Q: The target is a phage tail protein, and the binder is an antibody Fv. How does the starting design sit on it?

Target: MTIFFSPTTGAFYDDAFWEAPLPDDAVEISAEDHAALLEAASTGKVIQAGPDGAPVAVDAPTPPIVTLAALARRRRDLEVDRLRWLIERHRDEIALGLTTTLTPEDFTLVLQHLQALRDVPEQPGFPEQIDWPELPPELLPAAA

Starting design: VH: EVQLLESGGDLIQPGGSLRLSCAASGVTISSYDMSWVRQAPGKGLEWVSIIRRRGSTSYADSVKGRFTISRDNSKNTLYLQMHSLRAEDTAVYYCARDNNLLGMDVWGKGTTVTVSS VL: DIVMTQSPSFLSASVGDRVTITCRASQGIDVFLAWYQQKPGKAPKLLIQAAEFLHSGVPSRFSGSGSGTEFTLTISSLQPEDFATYYCQQDFIYPWTFGQGTKVEIK

The two are predicted to dock like this:
Amino acid sequence: MTIFFSPTTGAFYDDAFWEAPLPDDAVEISAEDHAALLEAASTGKVIQAGPDGAPVAVDAPTPPIVTLAALARRRRDLEVDRLRWLIERHRDEIALGLTTTLTPEDFTLVLQHLQALRDVPEQPGFPEQIDWPELPPELLPAAA
Amino acid sequence: EVQLLESGGDLIQPGGSLRLSCAASGVTISSYDMSWVRQAPGKGLEWVSIIRRRGSTSYADSVKGRFTISRDNSKNTLYLQMHSLRAEDTAVYYCARDNNLLGMDVWGKGTTVTVSS
Amino acid sequence: DIVMTQSPSFLSASVGDRVTITCRASQGIDVFLAWYQQKPGKAPKLLIQAAEFLHSGVPSRFSGSGSGTEFTLTISSLQPEDFATYYCQQDFIYPWTFGQGTKVEIK
Repeated sequence: MTIFFSPTTGAFYDDAFWEAPLPDDAVEISAEDHAALLEAASTGKVIQAGPDGAPVAVDAPTPPIVTLAALARRRRDLEVDRLRWLIERHRDEIALGLTTTLTPEDFTLVLQHLQALRDVPEQPGFPEQIDWPELPPELLPAAA
Repeated sequence: EVQLLESGGDLIQPGGSLRLSCAASGVTISSYDMSWVRQAPGKGLEWVSIIRRRGSTSYADSVKGRFTISRDNSKNTLYLQMHSLRAEDTAVYYCARDNNLLGMDVWGKGTTVTVSS
Repeated sequence: DIVMTQSPSFLSASVGDRVTITCRASQGIDVFLAWYQQKPGKAPKLLIQAAEFLHSGVPSRFSGSGSGTEFTLTISSLQPEDFATYYCQQDFIYPWTFGQGTKVEIK
């Protein structure tokens, strides 16, 4: 049983199991190295091609803390945009003298929710641990 | 090493009640959002409920009013109290750590609930 | 509720094949999508976070892409241990919802 690694596919090939032609860049690795790499993968590392084309186990990429903050601000902005029209409708209804769809109490809850969303980046755990504000489901807009 | 272990699954008749437990080690569950996810035999995954860090909860429509998620921080244990069980509640129930923007990264091994006459 | 639809539902492939699974959301979810792998009798395992970021311990042959309503999971060269069911899941709006799953089997 001979084990190969292809840098371009990032995969191991066993010539006793594999029926198709091996990739042109496949390199032979020892059974000991293959077992060590699989053990490293089981602990959270990723296998990739090293500089020589031989497989190496490296730490998996995680989003950097800057990326987490950007994702959180992106979510916050999307949630604010979903609710902007509720504010616009309420104000239009008042201006036209109509019975408002939201009660004054529920409109206050919407405004408090939007302010809590704007304040998300100021939370002590931001961006790793975020307490997302919640609005009662009956006040959420229907999906478009 | 973070581990979640569910227990309390059983065979029960329709209309019955059951409480599932999820014991956590290597993590303080009150520092994270925690979810229950279920999978009926041969079917896909269905999210059931979440309890957030600050204690607020949300439920799937299929279980609202019948299931209650809770936790006991002193025991580092998550619970799912189920009432008025129906045949369609038959599933493997998983607890999972919910990282919000980053998905559910730690799962228990599951506990099986069977609701049948 | 946001409906997540995977394509295909079933896929037969050989070791070494490039596999692509798609996931469509019924409304925009931006990048707030995760991918999971599940083997029979086991809990799901997180593969991809926020559409494109590999979770710790996931091999580099897995990749994710997409935003809005269209997402893909790609396995560049399928390995014997990759025969499993794959689920996408949105984490943008409660309730969290999963796709129906894509079962990848050996040809």

A: Every structure and verdict on binding here comes from computation, not experiment. Numbering is sequential along each chain; numbered binder residues are marked heavy or light, and all others belong to the target.

Heavy Leu101, light Phe32 and light Phe92 lie against a target helix bearing Leu71, Arg75 and Leu78, while light Asp30 pairs with its Arg74. Arginines in heavy CDR-H2 meet Asp131 and Glu134 on an acidic target loop.

Q: The first trial is heavy R52Q. The arginine rests against Glu134 and forms a salt bridge with it. What happens?

A: Predicted affinity is lower. The glutamine only grazes Asp131 and Trp132. Heavy Ser58 picks up a hydrogen bond to Glu134, but that probably cannot replace the charge pair.

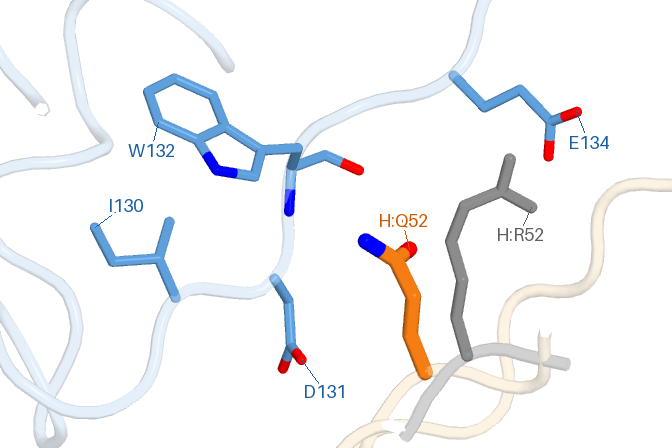
Heavy R52Q is shown with the old side chain in gray, the new one in orange, and the target's Ile130, Asp131, Trp132 and Glu134 in blue. The close-ups each come from a single predicted structure, whose polar contacts are dashed; the text counts only contacts that most of the models share.

Q: What about heavy L101E + light F53Y? The leucine touches Leu71, Ala72, Arg75 and Trp132, and the phenylalanine touches Pro63 and Thr67.

A: The pair is predicted to be harmless, with no gain, so the parent, the best design so far, stays. The glutamate keeps Trp132 and makes a salt bridge and a backbone hydrogen bond with Arg75; the tyrosine keeps Thr67. The new charge pair may offset the lost nonpolar contact.

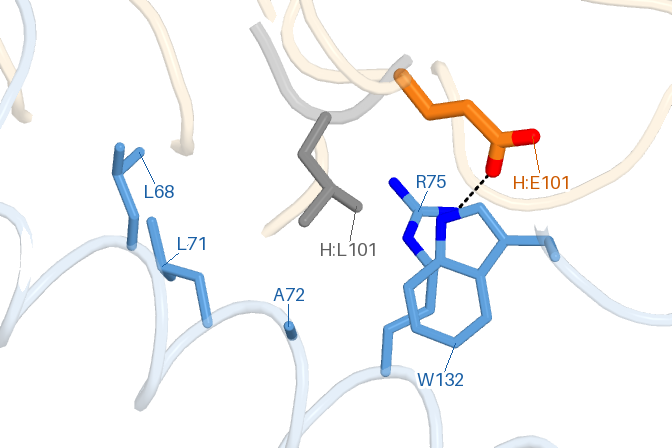
Heavy L101E appears with the target's Leu68, Leu71, Ala72, Arg75 and Trp132.

Q: Next is light F32L + F92E. Both rings lie on Leu78. Light Phe32 also meets Leu71 and Arg75, and light Phe92 has a backbone hydrogen bond to Arg75.

A: This is a far poorer predicted binder, with no reliable placement on the target. Replacing one ring with a smaller side chain and the other with a charge plausibly strips cover from the helix's leucines.

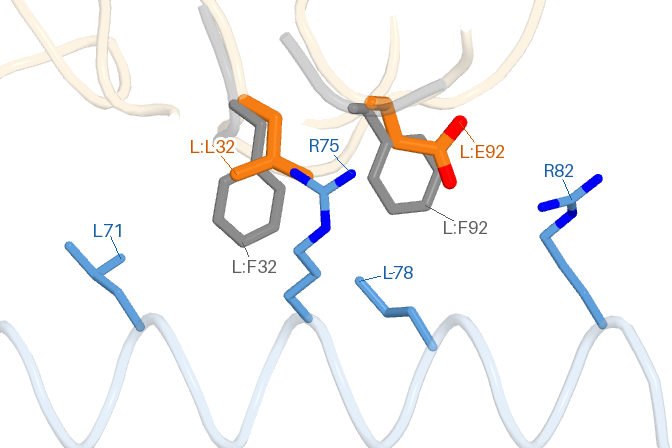
Light F32L + F92E is laid onto the parent's pose, with the target's Leu71, Arg75, Leu78 and Arg82.

Q: And light F92W alone, replacing that same ring beside Arg75 and Leu78?

A: It is predicted to be helpful, and the variant becomes the parent. Tryptophan keeps the backbone bond and spreads over Arg75, Leu78 and Glu79, while heavy Arg52 gains a hydrogen bond to the Trp132 backbone. The larger ring probably helps by covering more of the helix.

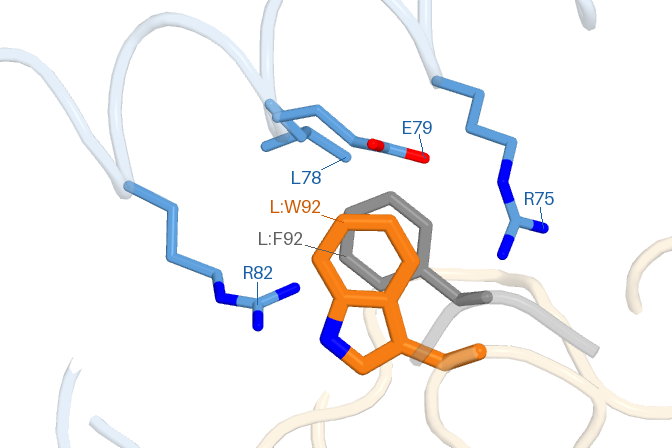
Light F92W is drawn with the target's Arg75, Leu78, Glu79 and Arg82.

Q: How does heavy S31E + heavy R52K + light W92I fare? The serine grazes Gln129, the arginine holds Glu134 and Trp132, and the tryptophan spans Arg75, Leu78 and Glu79.

A: It is a poorer predicted binder. The glutamate still only grazes Gln129, and lysine keeps the salt bridge but drops the Trp132 bond. Isoleucine loses Glu79 and the backbone bond to Arg75. Either set of losses could be responsible.

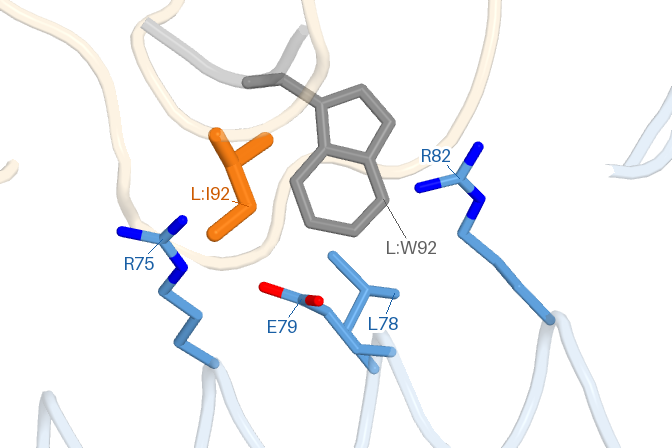
A close-up shows light W92I and the target's Arg75, Leu78, Glu79 and Arg82.

Q: Now take heavy S56R + light V31D + light A50L. The serine hydrogen-bonds to Glu134, the valine touches Arg74, and the alanine touches Leu71.

A: Predicted affinity is much lower, despite new salt bridges from the arginine to Glu134 and the aspartate to Arg74. The binder shifts, the leucine lands on Arg74, Arg75 and Leu78, and light Asp30 loses its own bridge to Arg74. Added bulk may push the binder out of place.

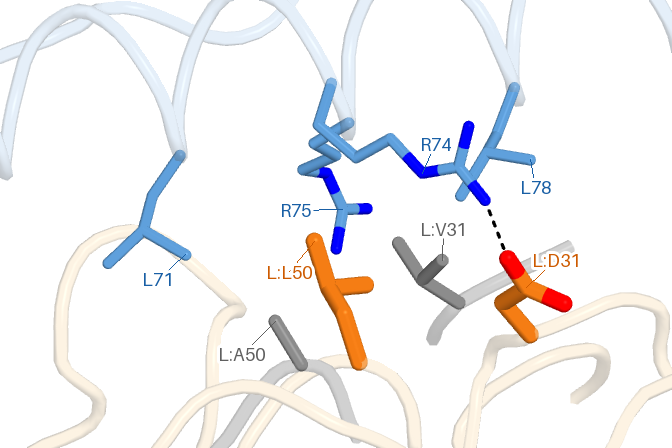
Light V31D + A50L appears with the target's Leu71, Arg74, Arg75 and Leu78.

Q: What of heavy S56K + light D30Q? The serine bonds to Glu134, while the aspartate pairs with Arg74 and touches Leu78.

A: Together they are predicted to be very harmful, and no dependable pose emerges. Losing the charge opposite Arg74 is a plausible cause, though the long side chain at heavy 56 could also contribute.

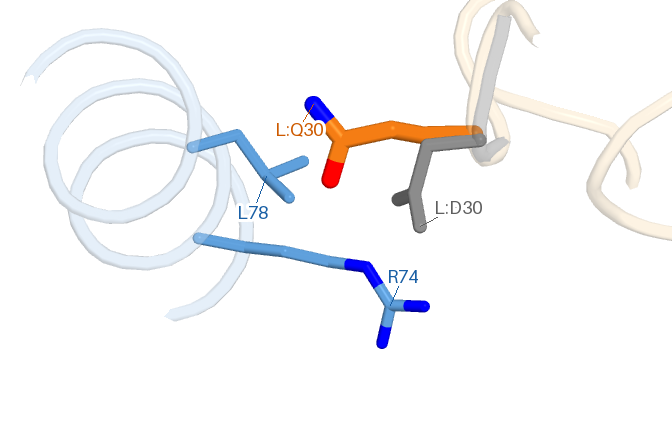
Light D30Q is overlaid on the parent's pose, with the target's Arg74 and Leu78.

Q: Light F53Q comes next. In this parent the ring lies against Thr67 and Leu71.

A: The mutation lowers predicted affinity. Glutamine hardly reaches either residue and the binder moves, probably because the ring's nonpolar support is gone and nothing here replaces it.

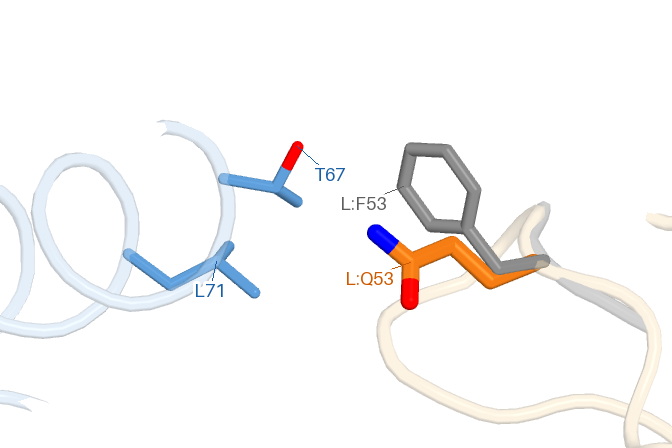
Light F53Q is shown with the target's Thr67 and Leu71, the parent laid onto the variant's pose.

Q: What does light D30R + F32Q + W92K do? The aspartate pairs with Arg74, the phenylalanine rests on Arg75, and the tryptophan covers Arg75, Leu78 and Glu79.

A: The result is a much poorer predicted binder that cannot be placed with confidence. Two aromatic side chains vanish and positive charges arrive facing an arginine-rich helix, so repulsion and lost packing are both likely.

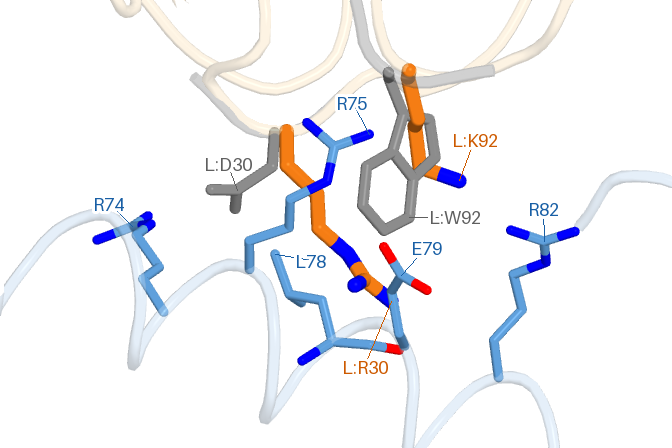
Light D30R + W92K is laid onto the parent's pose, with the target's Arg74, Arg75, Leu78, Glu79 and Arg82.

Q: And light Q27F + F53Q + D91N? The glutamine skims Ala143 and Ala144, the phenylalanine touches Thr67 and Leu71, and the aspartate has a backbone hydrogen bond to Arg75.

A: Predicted affinity is higher, and all three mutations join the parent. In a shifted pose, light Phe27 lies on both alanines, light Gln53 hydrogen-bonds to the Val66 backbone, and light Asn91 keeps its bond. Heavy Asn100 trades bonds to Glu128 and Ile130 for Arg75 and Trp132. Since light F53Q alone is predicted to be harmful, its value seems to depend on its companions, but no single mutation can take the credit.

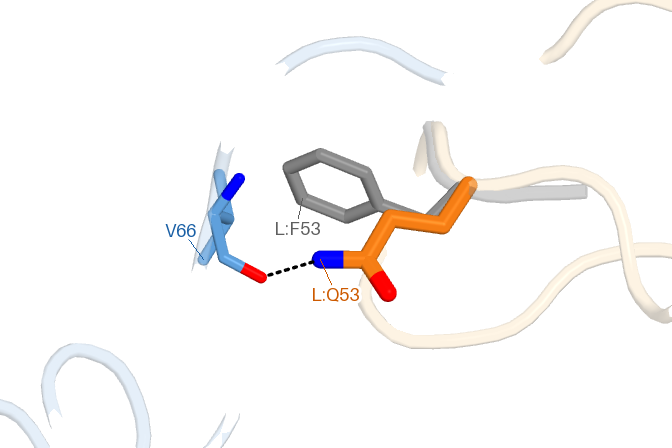
Light F53Q is drawn with the target's Val66, the earlier binder laid onto the variant's pose.

Q: Next is heavy R52H + R54K + N100F. The arginines meet Glu134 and Asp131 respectively, and the asparagine bonds to both Arg75 and Trp132.

A: This set is predicted to be strongly harmful and leaves the pose uncertain. Mostly neutral histidine would weaken the pairing with Glu134, and phenylalanine lacks asparagine's polar side chain, but their effects cannot be separated.

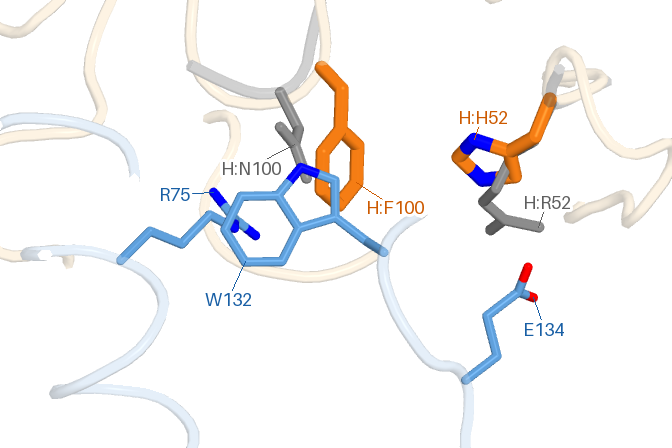
Heavy R52H + N100F is overlaid on the parent's pose, with the target's Arg75, Trp132 and Glu134.

Q: What about light F32M alone, where the ring contacts Leu71 and Arg75?

A: Predicted affinity falls sharply, with no trustworthy pose to inspect. Methionine is also nonpolar, which suggests that the site needs the flat, rigid shape of phenylalanine.

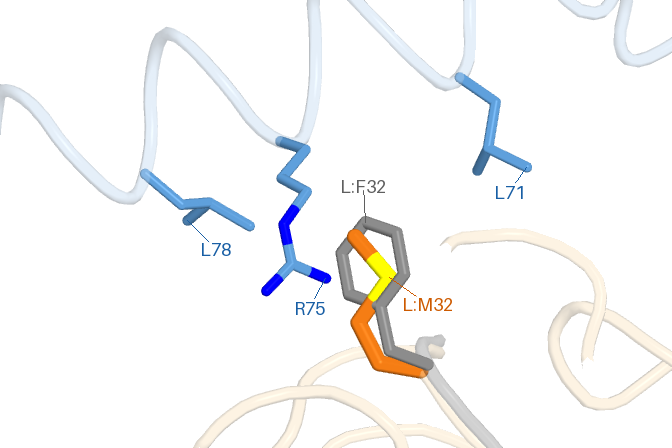
Light F32M is laid onto the parent's pose, with the target's Leu71, Arg75 and Leu78.

Q: Then consider light F27W + F32Y + W96S. The first ring touches Ala143 and Ala144, the second Leu71 and Arg75, and the tryptophan just brushes Arg75.

A: It is a far poorer predicted binder, again without a settled pose. The tyrosine hydroxyl may fit badly, or light Trp96 may support the neighboring loops; the larger ring at light 27 cannot be ruled out either.

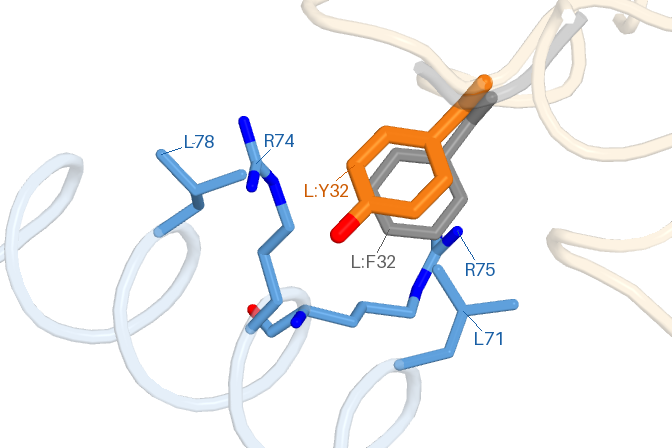
Light F32Y is superimposed on the parent's pose, with the target's Leu71, Arg74, Arg75 and Leu78.

Q: How about heavy S58D + light I29V? Neither original residue has steady contact with the target.

A: This is a better predicted binder and becomes the parent. Neither new residue holds the target steadily, although light Ile93 now reaches Ala143. The contacts do not clearly explain the gain.

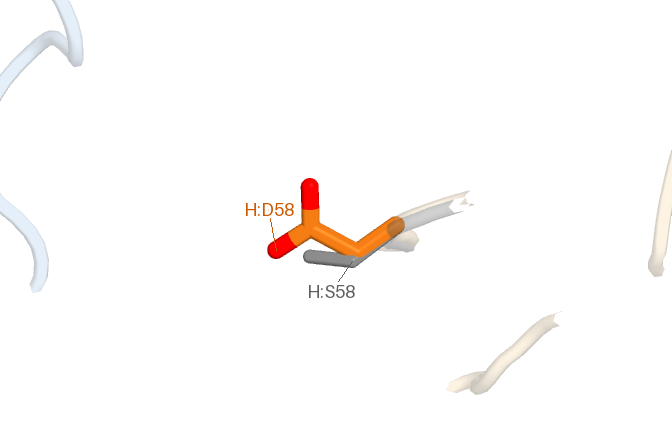
Heavy S58D is shown with the earlier binder laid onto the variant's pose and no target residue near enough to draw.

Q: Heavy L101F follows. The leucine sits among Leu68, Leu71, Ala72 and Arg75.

A: The swap is predicted to be very harmful. The ring gains Trp132 but loses Leu68, and neighboring heavy Asn100 gives up its Trp132 hydrogen bond and its packing and backbone bond with Arg75, bonding to that arginine differently. The extra bulk probably disturbs the loop's fit.

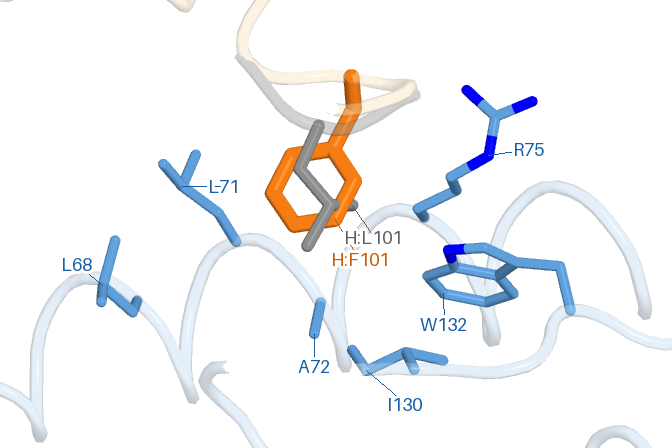
Heavy L101F appears with the target's Leu68, Leu71, Ala72, Arg75, Ile130 and Trp132, the parent laid onto the variant's pose.

Q: What happens with heavy R53Q + light F27S + light F32W? The arginine touches Gln129 and pairs with Asp131. The first ring covers Ala143 and Ala144, the second Leu71 and Arg75.

A: Predicted affinity is lower. Glutamine bonds to the Ile130 backbone as heavy Arg54 takes over the Asp131 bridge, and tryptophan adds Arg74 and Leu78. However, serine lets go of the alanines, light Ile93 loses Ala143, and heavy Leu101 loses Leu68. Those losses may outweigh the gains.

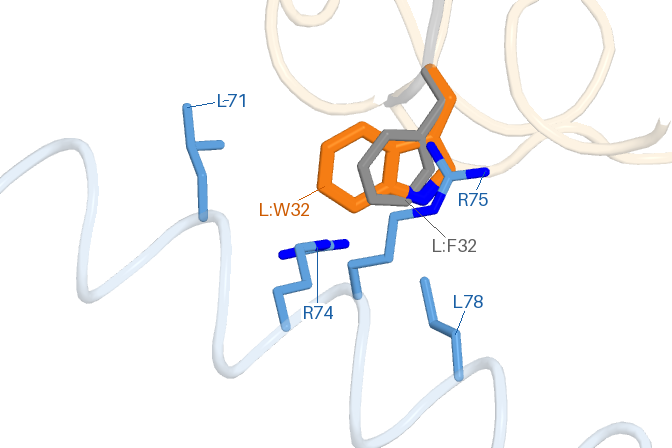
Light F32W is drawn with the target's Leu71, Arg74, Arg75 and Leu78, the parent overlaid on the variant's pose.

Q: And heavy N100Q? The asparagine lies against Arg75 and Trp132 and hydrogen-bonds to each.

A: It is predicted to be harmless but no better, so the parent stays. Glutamine keeps the packing and the backbone bond to Arg75 but loses the hydrogen bond to Trp132. Heavy Leu101 now touches that tryptophan, perhaps compensating.

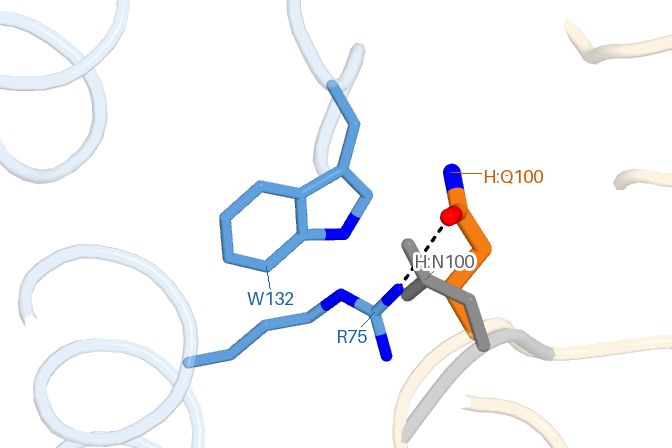
Heavy N100Q is shown with the target's Arg75 and Trp132, the parent laid onto the variant's pose.

Q: Which design is best overall?

A: The one carrying light Q27F + I29V + F53Q + D91N + F92W and heavy S58D. It is a far better predicted binder than the start, with a confidently modelled interface.

Final design: VH: EVQLLESGGDLIQPGGSLRLSCAASGVTISSYDMSWVRQAPGKGLEWVSIIRRRGSTDYADSVKGRFTISRDNSKNTLYLQMHSLRAEDTAVYYCARDNNLLGMDVWGKGTTVTVSS VL: DIVMTQSPSFLSASVGDRVTITCRASFGVDVFLAWYQQKPGKAPKLLIQAAEQLHSGVPSRFSGSGSGTEFTLTISSLQPEDFATYYCQQNWIYPWTFGQGTKVEIK

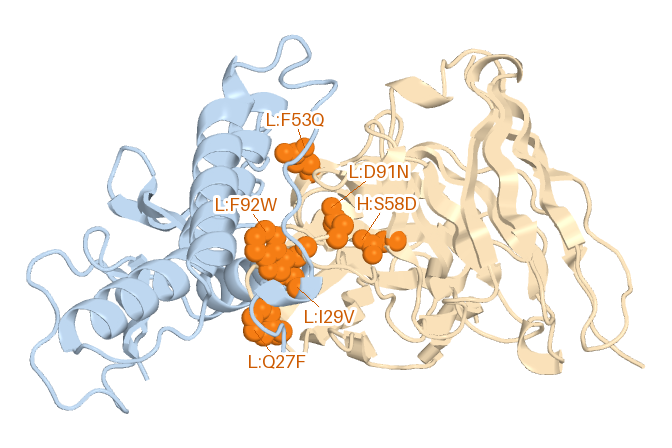
The whole final complex is shown with the target in pale blue, the binder in pale orange, and the side chains that differ from the start as orange spheres.

Q: What does this target want from a binder?

A: The predictions favor shaped nonpolar cover over the helix from Leu68 to Glu79: phenylalanine at light 32, tryptophan at light 92 and leucine at heavy 101, each supported by a single mutation. They also favor complementary charges, with heavy Arg52 facing Glu134 and, on less direct evidence, heavy Arg53 facing Asp131 and light Asp30 facing Arg74. An amide at heavy 100 suits Arg75 and Trp132. A ring at light 27 and glutamine at light 53 are favored as part of a combination.

The predictions argue against extra bulk at heavy 101, a flexible chain at light 32, and combinations that put positive charge opposite the helix's arginines. New salt bridges alone do not ensure higher predicted affinity when established contacts are displaced.